Substitutions in a minibinder against a Crp/Fnr family transcriptional regulator

The target, a Crp/Fnr family transcriptional regulator from Bacteroidota: MDNYQSAIVSQCLSDLGNELLQEIITHGVIKSFDTDEFVIKQGQLIKHLPIVLEGILKVFSDEDNYQFLLYYIHPGATCIFSFAHFFGEKKLAFSGTAEMASSVLLIPVQKAREWMIKYPVFSAMILKEYEKHYYDLLETTKQLLCYNLEERILQYLQTKAAITGDTLLAISHRTIASDLATSREAISRVMRKLEKDNKIQQSGRKIQLLAGR

The starting binder, a helical design of 74 residues: MKKIIRKLQRFLKVLKRLLKAFEDSGKDDDDHQWKISMLKILIFKAEQMIEDAKDIYDFLVEHLGEDFVDELDN

The predicted pose of the binder on its target:
Amino acid sequence: MDNYQSAIVSQCLSDLGNELLQEIITHGVIKSFDTDEFVIKQGQLIKHLPIVLEGILKVFSDEDNYQFLLYYIHPGATCIFSFAHFFGEKKLAFSGTAEMASSVLLIPVQKAREWMIKYPVFSAMILKEYEKHYYDLLETTKQLLCYNLEERILQYLQTKAAITGDTLLAISHRTIASDLATSREAISRVMRKLEKDNKIQQSGRKIQLLAGR
Amino acid sequence: MKKIIRKLQRFLKVLKRLLKAFEDSGKDDDDHQWKISMLKILIFKAEQMIEDAKDIYDFLVEHLGEDFVDELDN
Repeated sequence: MDNYQSAIVSQCLSDLGNELLQEIITHGVIKSFDTDEFVIKQGQLIKHLPIVLEGILKVFSDEDNYQFLLYYIHPGATCIFSFAHFFGEKKLAFSGTAEMASSVLLIPVQKAREWMIKYPVFSAMILKEYEKHYYDLLETTKQLLCYNLEERILQYLQTKAAITGDTLLAISHRTIASDLATSREAISRVMRKLEKDNKIQQSGRKIQLLAGR
Repeated sequence: MKKIIRKLQRFLKVLKRLLKAFEDSGKDDDDHQWKISMLKILIFKAEQMIEDAKDIYDFLVEHLGEDFVDELDN
């Protein structure tokens, strides 16, 4: 791990203390991921715990006919639905892709298990992440039950704009349909209604989220 | 860790009651069927989370003792 990479790790994970940070620098590997590239894939056995250093990961459930977007992982966090990483025997329950160009720290699961025992700050961090993602799952369930498709599409676009920092979104109806686990035809119908209602403007493969609420 | 397992178990009970209510309603429109399908996915994933949380708890108790692990919940 070079000096630039080590500085990112130390800045991102500064609360873990110097001894654990040195272990992370020694045993961890940083890998770059392009937009839409898989970091973890449902059904696979993988040997590393991922921690996001830069960028954002999208976490979703792959189903036979649908994808189900669950939440996003920001720098300093990991996906707790992948706790199979700690034991190495279980298949991943969820997939994760890079939402944008991302840098991910990959920790060997054997080292992560050692650190859970040896470093209370590491086990506390993991348990805190577990609880945070429980609340993320509650929010996802609330969205599913309390909002119709039009409301879910608008909230989805607003979340994407917040993540990218740009209200002009380069996203297809096919991708929206996949992320919201519905048909492309249903998305297209609702997108036309949102455009008629002046909530969005569509041009080619670009969607402009309009601020006039 | 015991605290988060209890939260997940209560959440799972709520999801199962919701699924039963949606199934018993007799509605057949696409939105209703979509919600049933997604509830089934959420139930499955909540069950996975509970199983994983129990495995982590057992691992930590085996190596650190129950009192120490319970203190981490605070």

The site was mostly helical. The binder's first helix lay along target Tyr130, Tyr134, Leu138 and Leu145. Its long second helix ran from target Arg152 and Leu144, past a strand carrying Phe68 and a loop carrying Lys90, to Phe87, Met116 and Ile117, and its third helix met target Pro120 and Leu127. All structures and binding effects described here were computed, and none has been tested by experiment. Each mutant was compared with the parent sequence, meaning the best design up to that point.

Changing binder leucine 60 to tyrosine, in the second helix, left predicted affinity essentially unchanged. The leucine had rested against target Met116, and the tyrosine kept that contact while adding a hydrogen bond to target Ser123. The site evidently had room for a ring, but the new bond did not earn the mutant a place as parent.

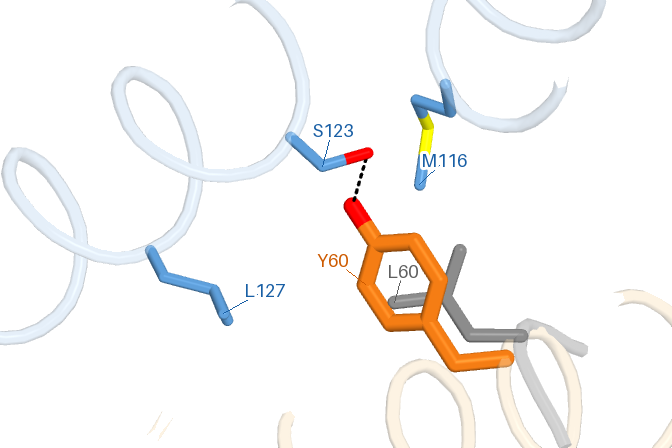
Leucine 60 to tyrosine beside target Met116, Ser123 and Leu127, with the old side chain gray, the new one orange and the target's residues blue. Only one of the repeated predictions is pictured each time, with dashes for its possible hydrogen bonds; some don't hold up in repeat predictions, and the text doesn't count them.

Leucine 64 to histidine, at the end of the same helix, was predicted to be tolerated, with no gain. Both side chains touched target Ile117, and the histidine also hydrogen bonded to the backbone of target Met116 and Ile117. Such bonds may do little more than replace those the backbone would make with water. The leucine stayed.

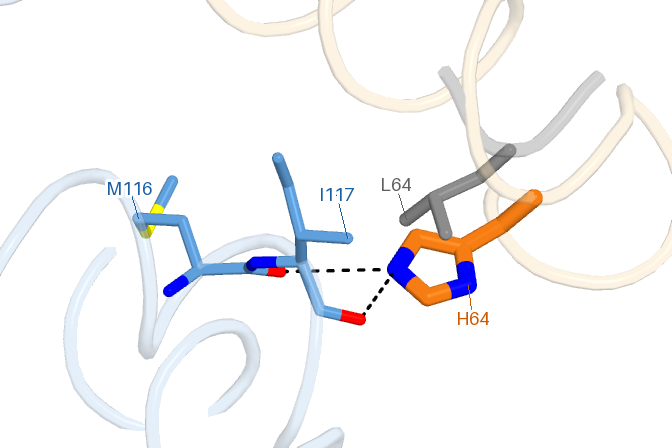
Leucine 64 to histidine, with target Met116 and Ile117.

A mutant combining leucine 39 to alanine, aspartate 55 to alanine and leucine 60 to phenylalanine was predicted to bind more weakly and was dropped. Position 39 only grazed target Leu144 in either form. The phenylalanine extended from target Met116 to Ser123 and Leu127, while Ala55 stayed against target Phe87 but could not keep the aspartate's salt bridge to Lys90. In the first helix, binder Lys7 also lost its polar links to target Glu131 and Tyr135. These losses may have outweighed the added ring, though no single substitution could be blamed.

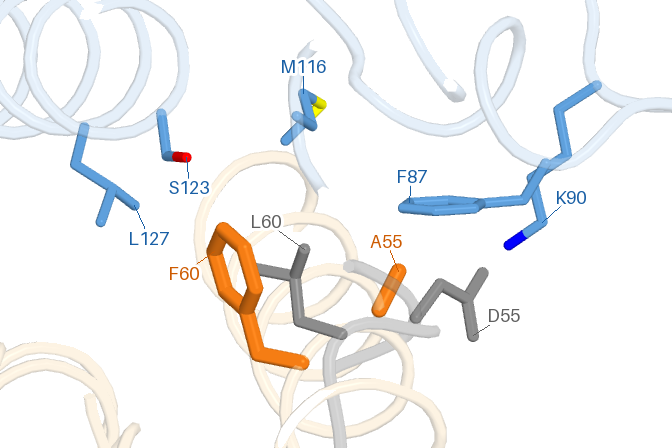
Leucine 60 to phenylalanine and aspartate 55 to alanine, with target Phe87, Lys90, Met116, Ser123 and Leu127.

With leucine 60 to tryptophan alone, predicted affinity rose. The indole kept the contact with target Met116, hydrogen bonded to Ser123 and reached Ile126. Since tyrosine had also bonded to Ser123 without benefit, the likelier source of the gain was the larger nonpolar surface extending to Ile126, which neither smaller ring had reached. The first helix lost some contacts, including the salt bridge from binder Lys7 to target Glu131, but the mutant became the parent sequence.

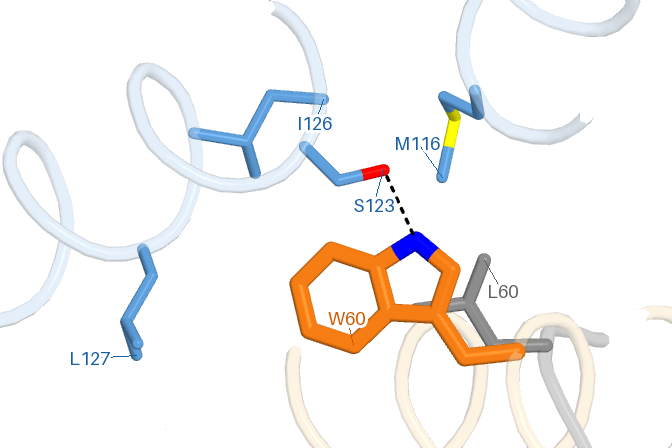
Leucine 60 to tryptophan among target Met116, Ser123, Ile126 and Leu127.

Leucine 42 to lysine, midway along the second helix, was predicted to strengthen binding. The leucine had lain against target Leu137, Thr140 and Thr141. The lysine retained these neighbors and added a hydrogen bond to Thr140. It probably suited this partly polar patch because its hydrocarbon chain could stand in for leucine while its amino group met a hydroxyl. Farther along the interface, binder Asp30 gained a salt bridge to target Arg189, which may also have helped. Lys42 joined Trp60 in the parent sequence.

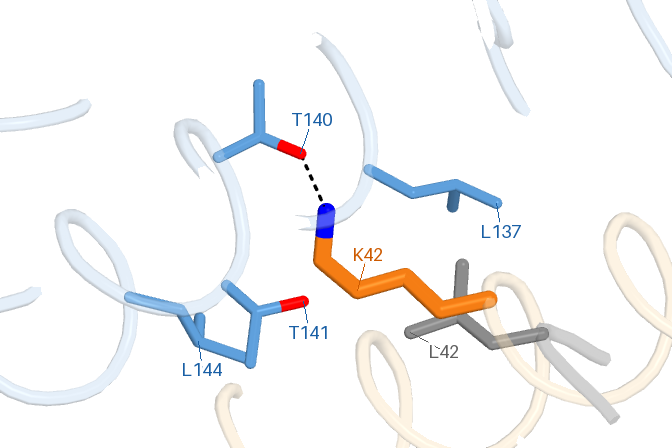
Leucine 42 to lysine, with target Leu137, Thr140, Thr141 and Leu144.

The predicted effect of phenylalanine 22 to glutamine, leucine 72 to valine and aspartate 73 to phenylalanine together was neutral. Gln22, in the first helix, gave up the contact with target Leu145, and the shorter Val72, in the third, withdrew from target Ser123 and Ala124. Phe73 settled against target Pro120 and Ser123, which binder Phe68 no longer touched. The new ring may have offset the losses, and the parent was retained.

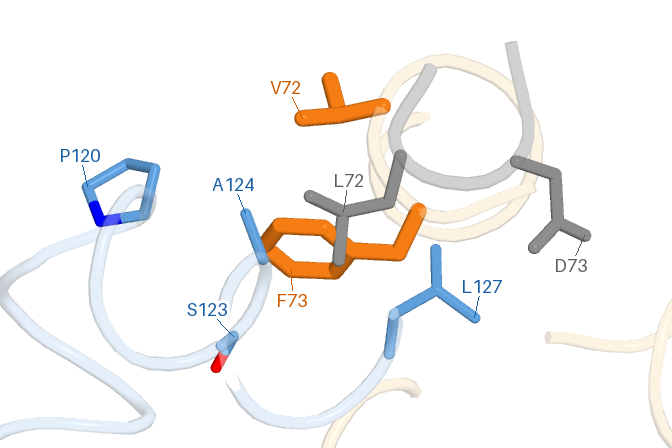
Aspartate 73 to phenylalanine and leucine 72 to valine, with target Pro120, Ser123, Ala124 and Leu127.

Alanine 46 to threonine made no appreciable difference to predicted affinity and was not kept. Both side chains, in the second helix, only brushed target Leu137, so the added methyl and hydroxyl apparently found nothing useful to engage.

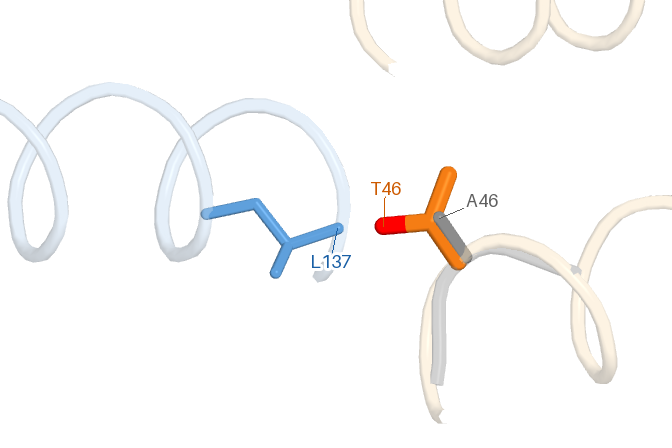
Alanine 46 to threonine near target Leu137.

Replacing the neighboring lysine 45 with tyrosine was predicted to be tolerated without improving binding. The lysine had touched target Phe81 and hydrogen bonded to His133. The tyrosine did both and also reached the target strand at Leu70 and Tyr71. A long side chain with a polar tip seemed to serve here whether charged or not, and the lysine remained.

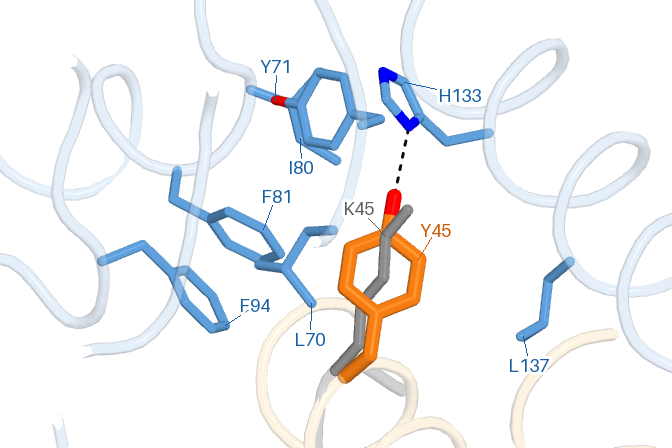
Lysine 45 to tyrosine, with target Leu70, Tyr71, Phe81, His133 and nearby residues.

Predicted affinity held steady when glutamate 51, also in the second helix, was changed to methionine. A salt bridge to target Lys90 gave way to a glancing contact. That ion pair may have been worth little because water competes for such charges and binder Asp52 also paired with the lysine. The parent sequence was unchanged.

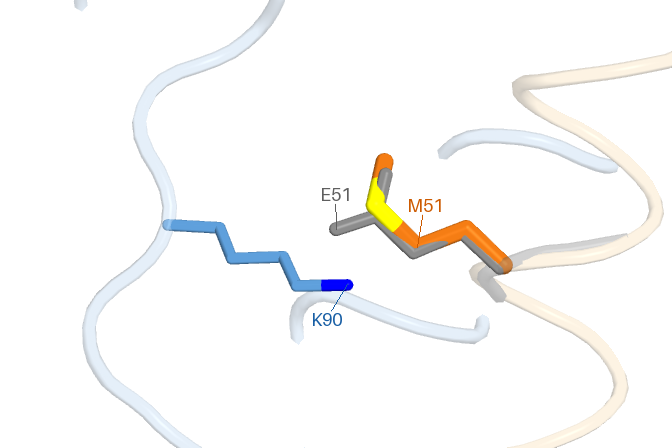
Glutamate 51 to methionine beside target Lys90.

The mutant carrying glutamate 51 to lysine, isoleucine 56 to phenylalanine and phenylalanine 68 to leucine was predicted to bind about as tightly as the parent and was set aside. Phe56 kept the isoleucine's contacts with target Phe83, Phe87, Ile126 and Tyr130, and added Phe86 and Met116. However, binder Lys51 and Asp52 both lacked the earlier salt bridges to target Lys90, and binder Leu68 fell away from target Pro120 and Ser123. Fuller packing of the aromatic pocket might have balanced these losses, but Phe56 was not examined alone.

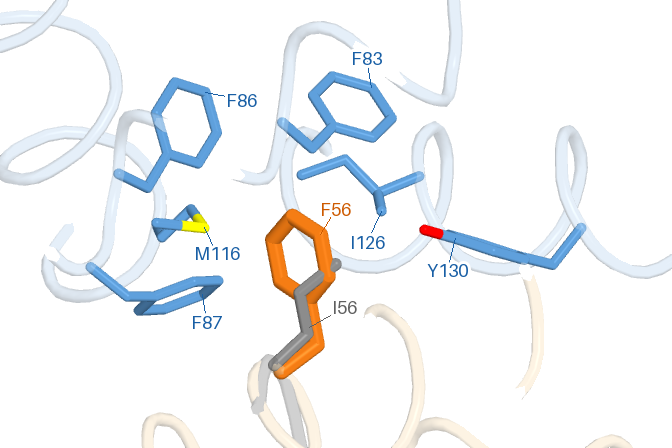
Isoleucine 56 to phenylalanine among target Phe83, Phe86, Phe87, Met116, Ile126 and Tyr130.

Isoleucine 4 to methionine, in the first helix, had a negligible predicted effect and was not adopted. The methionine lay against target Tyr130, Glu131 and Tyr134 just as the isoleucine had, suggesting that this surface accepted either a branched or a straight nonpolar side chain.

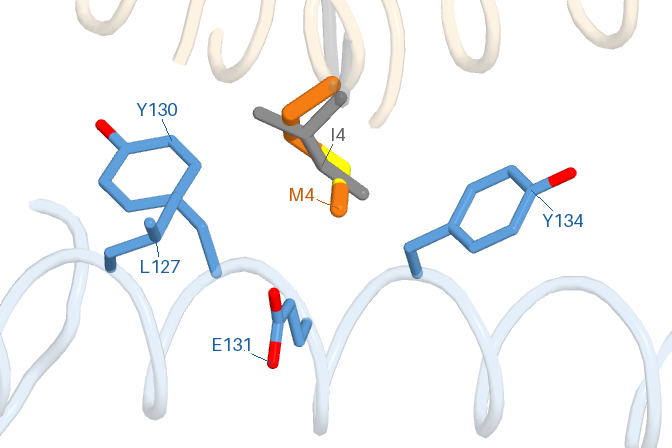
Isoleucine 4 to methionine, with target Leu127, Tyr130, Glu131 and Tyr134.

Lengthening aspartate 55 to glutamate neither raised nor lowered predicted affinity. In this parent the aspartate only skimmed target Phe87 and Lys90. The glutamate leaned on Phe87 but formed no salt bridge with Lys90, and the substitution was not carried forward from this mutant.

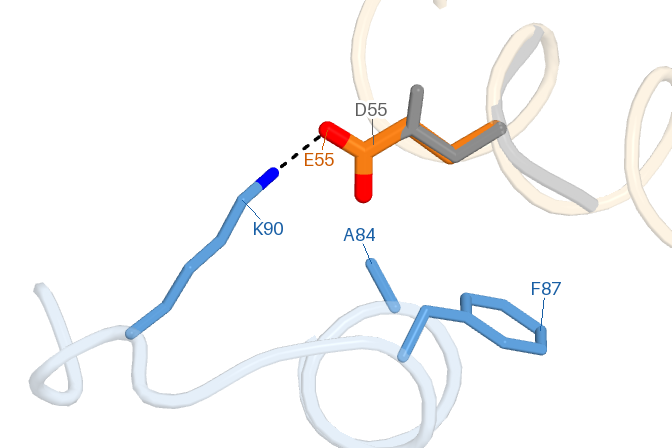
Aspartate 55 to glutamate, with target Ala84, Phe87 and Lys90.

Methionine 1 to glutamine, alanine 46 to valine and leucine 72 to glutamate were together predicted to be severely damaging, and the parent was kept. Met1 had covered target Leu127 and Tyr130, and Leu72 had met target Ser123 and Ala124, whereas their polar replacements only grazed Leu127. Binder Ile4 lost target Tyr130 as well, while Val46 remained marginal to target Leu137. Position 72 had lost the same contacts as a valine, in a mutant with no net penalty. One plausible reading was that polar groups at both ends of the binder left this nonpolar patch poorly covered, although the substitutions were not separated.

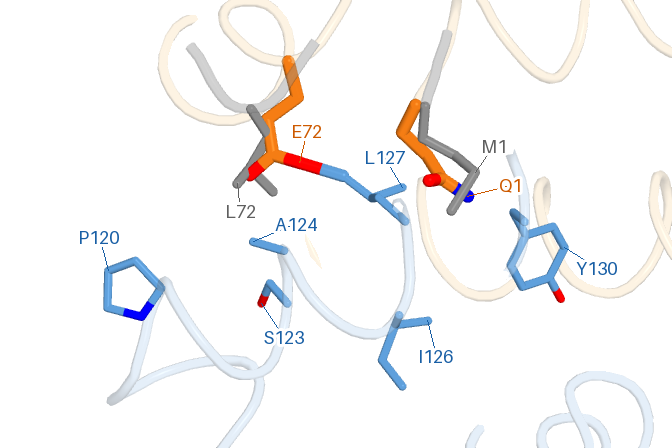
Leucine 72 to glutamate and methionine 1 to glutamine, with target Ser123, Ala124, Leu127, Tyr130 and their neighbors.

Histidine 63 to asparagine, late in the second helix, was predicted to be neutral. The smaller amide touched target Ile117 as the ring had, so a ring appeared unnecessary at this edge of the site. The parent kept its histidine.

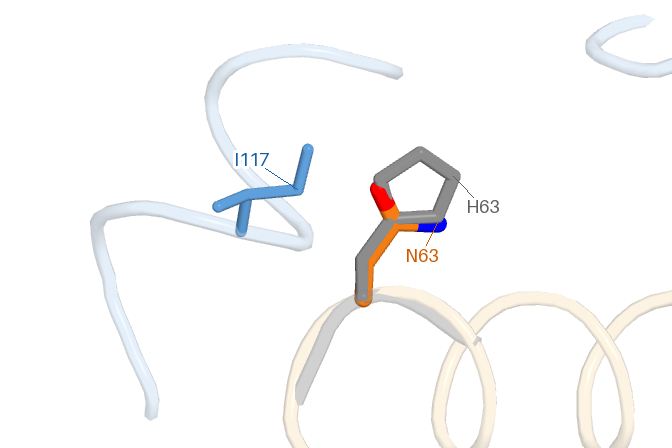
Histidine 63 to asparagine next to target Ile117.

Predicted binding was little altered by binder phenylalanine 68 to threonine, in the third helix, and the parent stood. The threonine gave up the ring's contacts with target Pro120 and Ser123. Together with the earlier leucine at this position, the result suggested that these contacts contributed little.

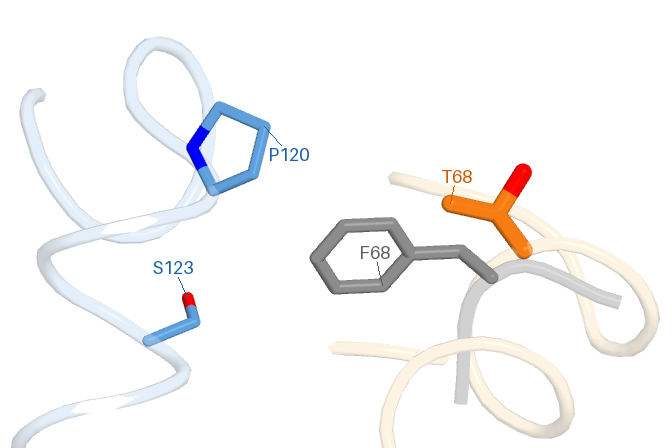
Binder phenylalanine 68 to threonine, with target Pro120 and Ser123.

A mutant with tryptophan 34 to asparagine, phenylalanine 44 to methionine and aspartate 55 to glutamate, all in the second helix, was predicted to bind more tightly and became the parent sequence. The tryptophan had spread over target Leu144, Asn148, Leu149, Arg152 and Thr182 and hydrogen bonded to the backbone of Leu180. The asparagine kept Leu149 and the Leu180 bond, and added hydrogen bonds to Arg152 and the backbone of Ala181. Binder Asp31 gained a salt bridge to target Arg152, although binder Lys35 came close to that like charge and, along with binder Ser37, lost hydrogen bonds to the target backbone. Met44 touched target Phe68 as well as Phe94, which the phenylalanine had already contacted, and Glu55 now paired with target Lys90. A small amide plausibly suited the polar surroundings of Arg152. Glu55 had been neutral alone, which pointed toward the other substitutions or the combination, but the credit could not be divided.

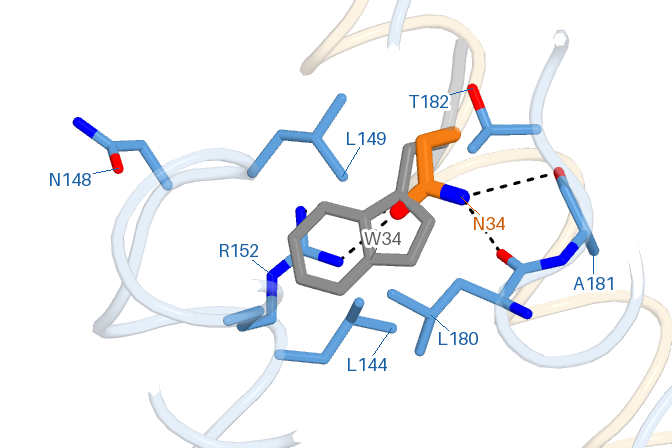
Tryptophan 34 to asparagine, with target Leu149, Arg152, Leu180, Ala181 and surrounding residues.

Combining lysine 7 to arginine, glutamate 51 to proline and glutamate 55 to arginine left predicted affinity level, and the parent was retained. Arg7 preserved the contact with target Tyr134 and the hydrogen bond to Tyr135. Positions 51 and 55 both lost their salt bridges to target Lys90, but Arg55 lay against target Phe87 and paired with Glu89 instead, so the target loop seemed able to accommodate either charge. Proline usually strains a helix, and the contacts did not explain why no net cost appeared.

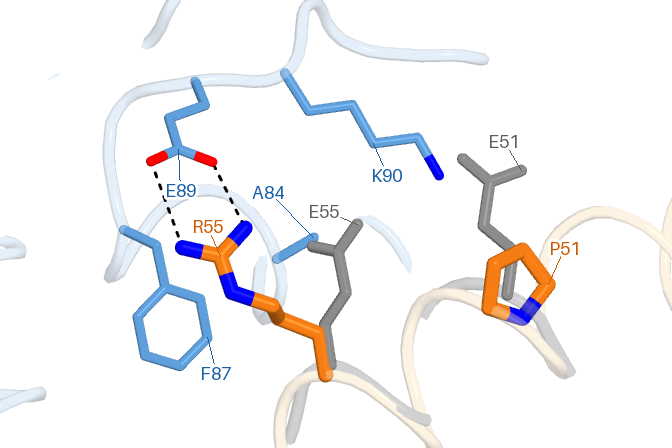
Glutamate 55 to arginine and glutamate 51 to proline, with target Ala84, Phe87, Glu89 and Lys90.

The best design carried Asn34, Lys42, Met44, Glu55 and Trp60. It was predicted to bind far more tightly than the starting binder, with a confidently modeled interface.

Its sequence: MKKIIRKLQRFLKVLKRLLKAFEDSGKDDDDHQNKISMLKIKIMKAEQMIEDAKEIYDFWVEHLGEDFVDELDN

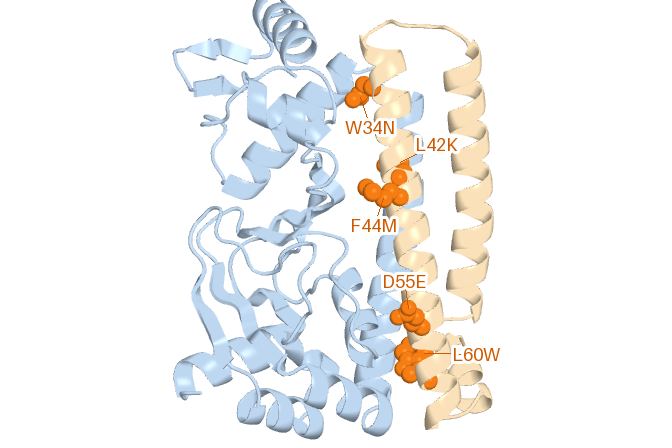
The final complex, with the target pale blue, the binder pale orange and the side chains that differ from the start as orange spheres.

For this target, the predictions favored a nonpolar core with polar groups placed against specific partners. The clearest preferences were tryptophan at binder position 60, reaching target Met116, Ser123 and Ile126, and lysine at 42, lying along target Leu137 and Thr141 and bonding to Thr140. Asparagine at 34, facing target Arg152 and the Leu180 and Ala181 backbone, was favored as part of a set with Met44 and Glu55. Binder Ile4, Phe11, Met49, Ile56 and Phe59 supplied the nonpolar core against target Phe81, Phe83, Phe87, Tyr130, Tyr134 and Leu137, though most were never varied, and position 45 accepted lysine or tyrosine as a partner for target His133. Binder positions 46, 51, 63, 64 and 68 were tolerant, and a hydrogen bond or salt bridge at the rim made little predicted difference by itself. The predictions argued most strongly against the combination that made positions 1 and 72 polar, so they favored keeping nonpolar cover over target Leu127 and Tyr130. More tentatively, they disfavored pairing alanines at 39 and 55 with phenylalanine at 60.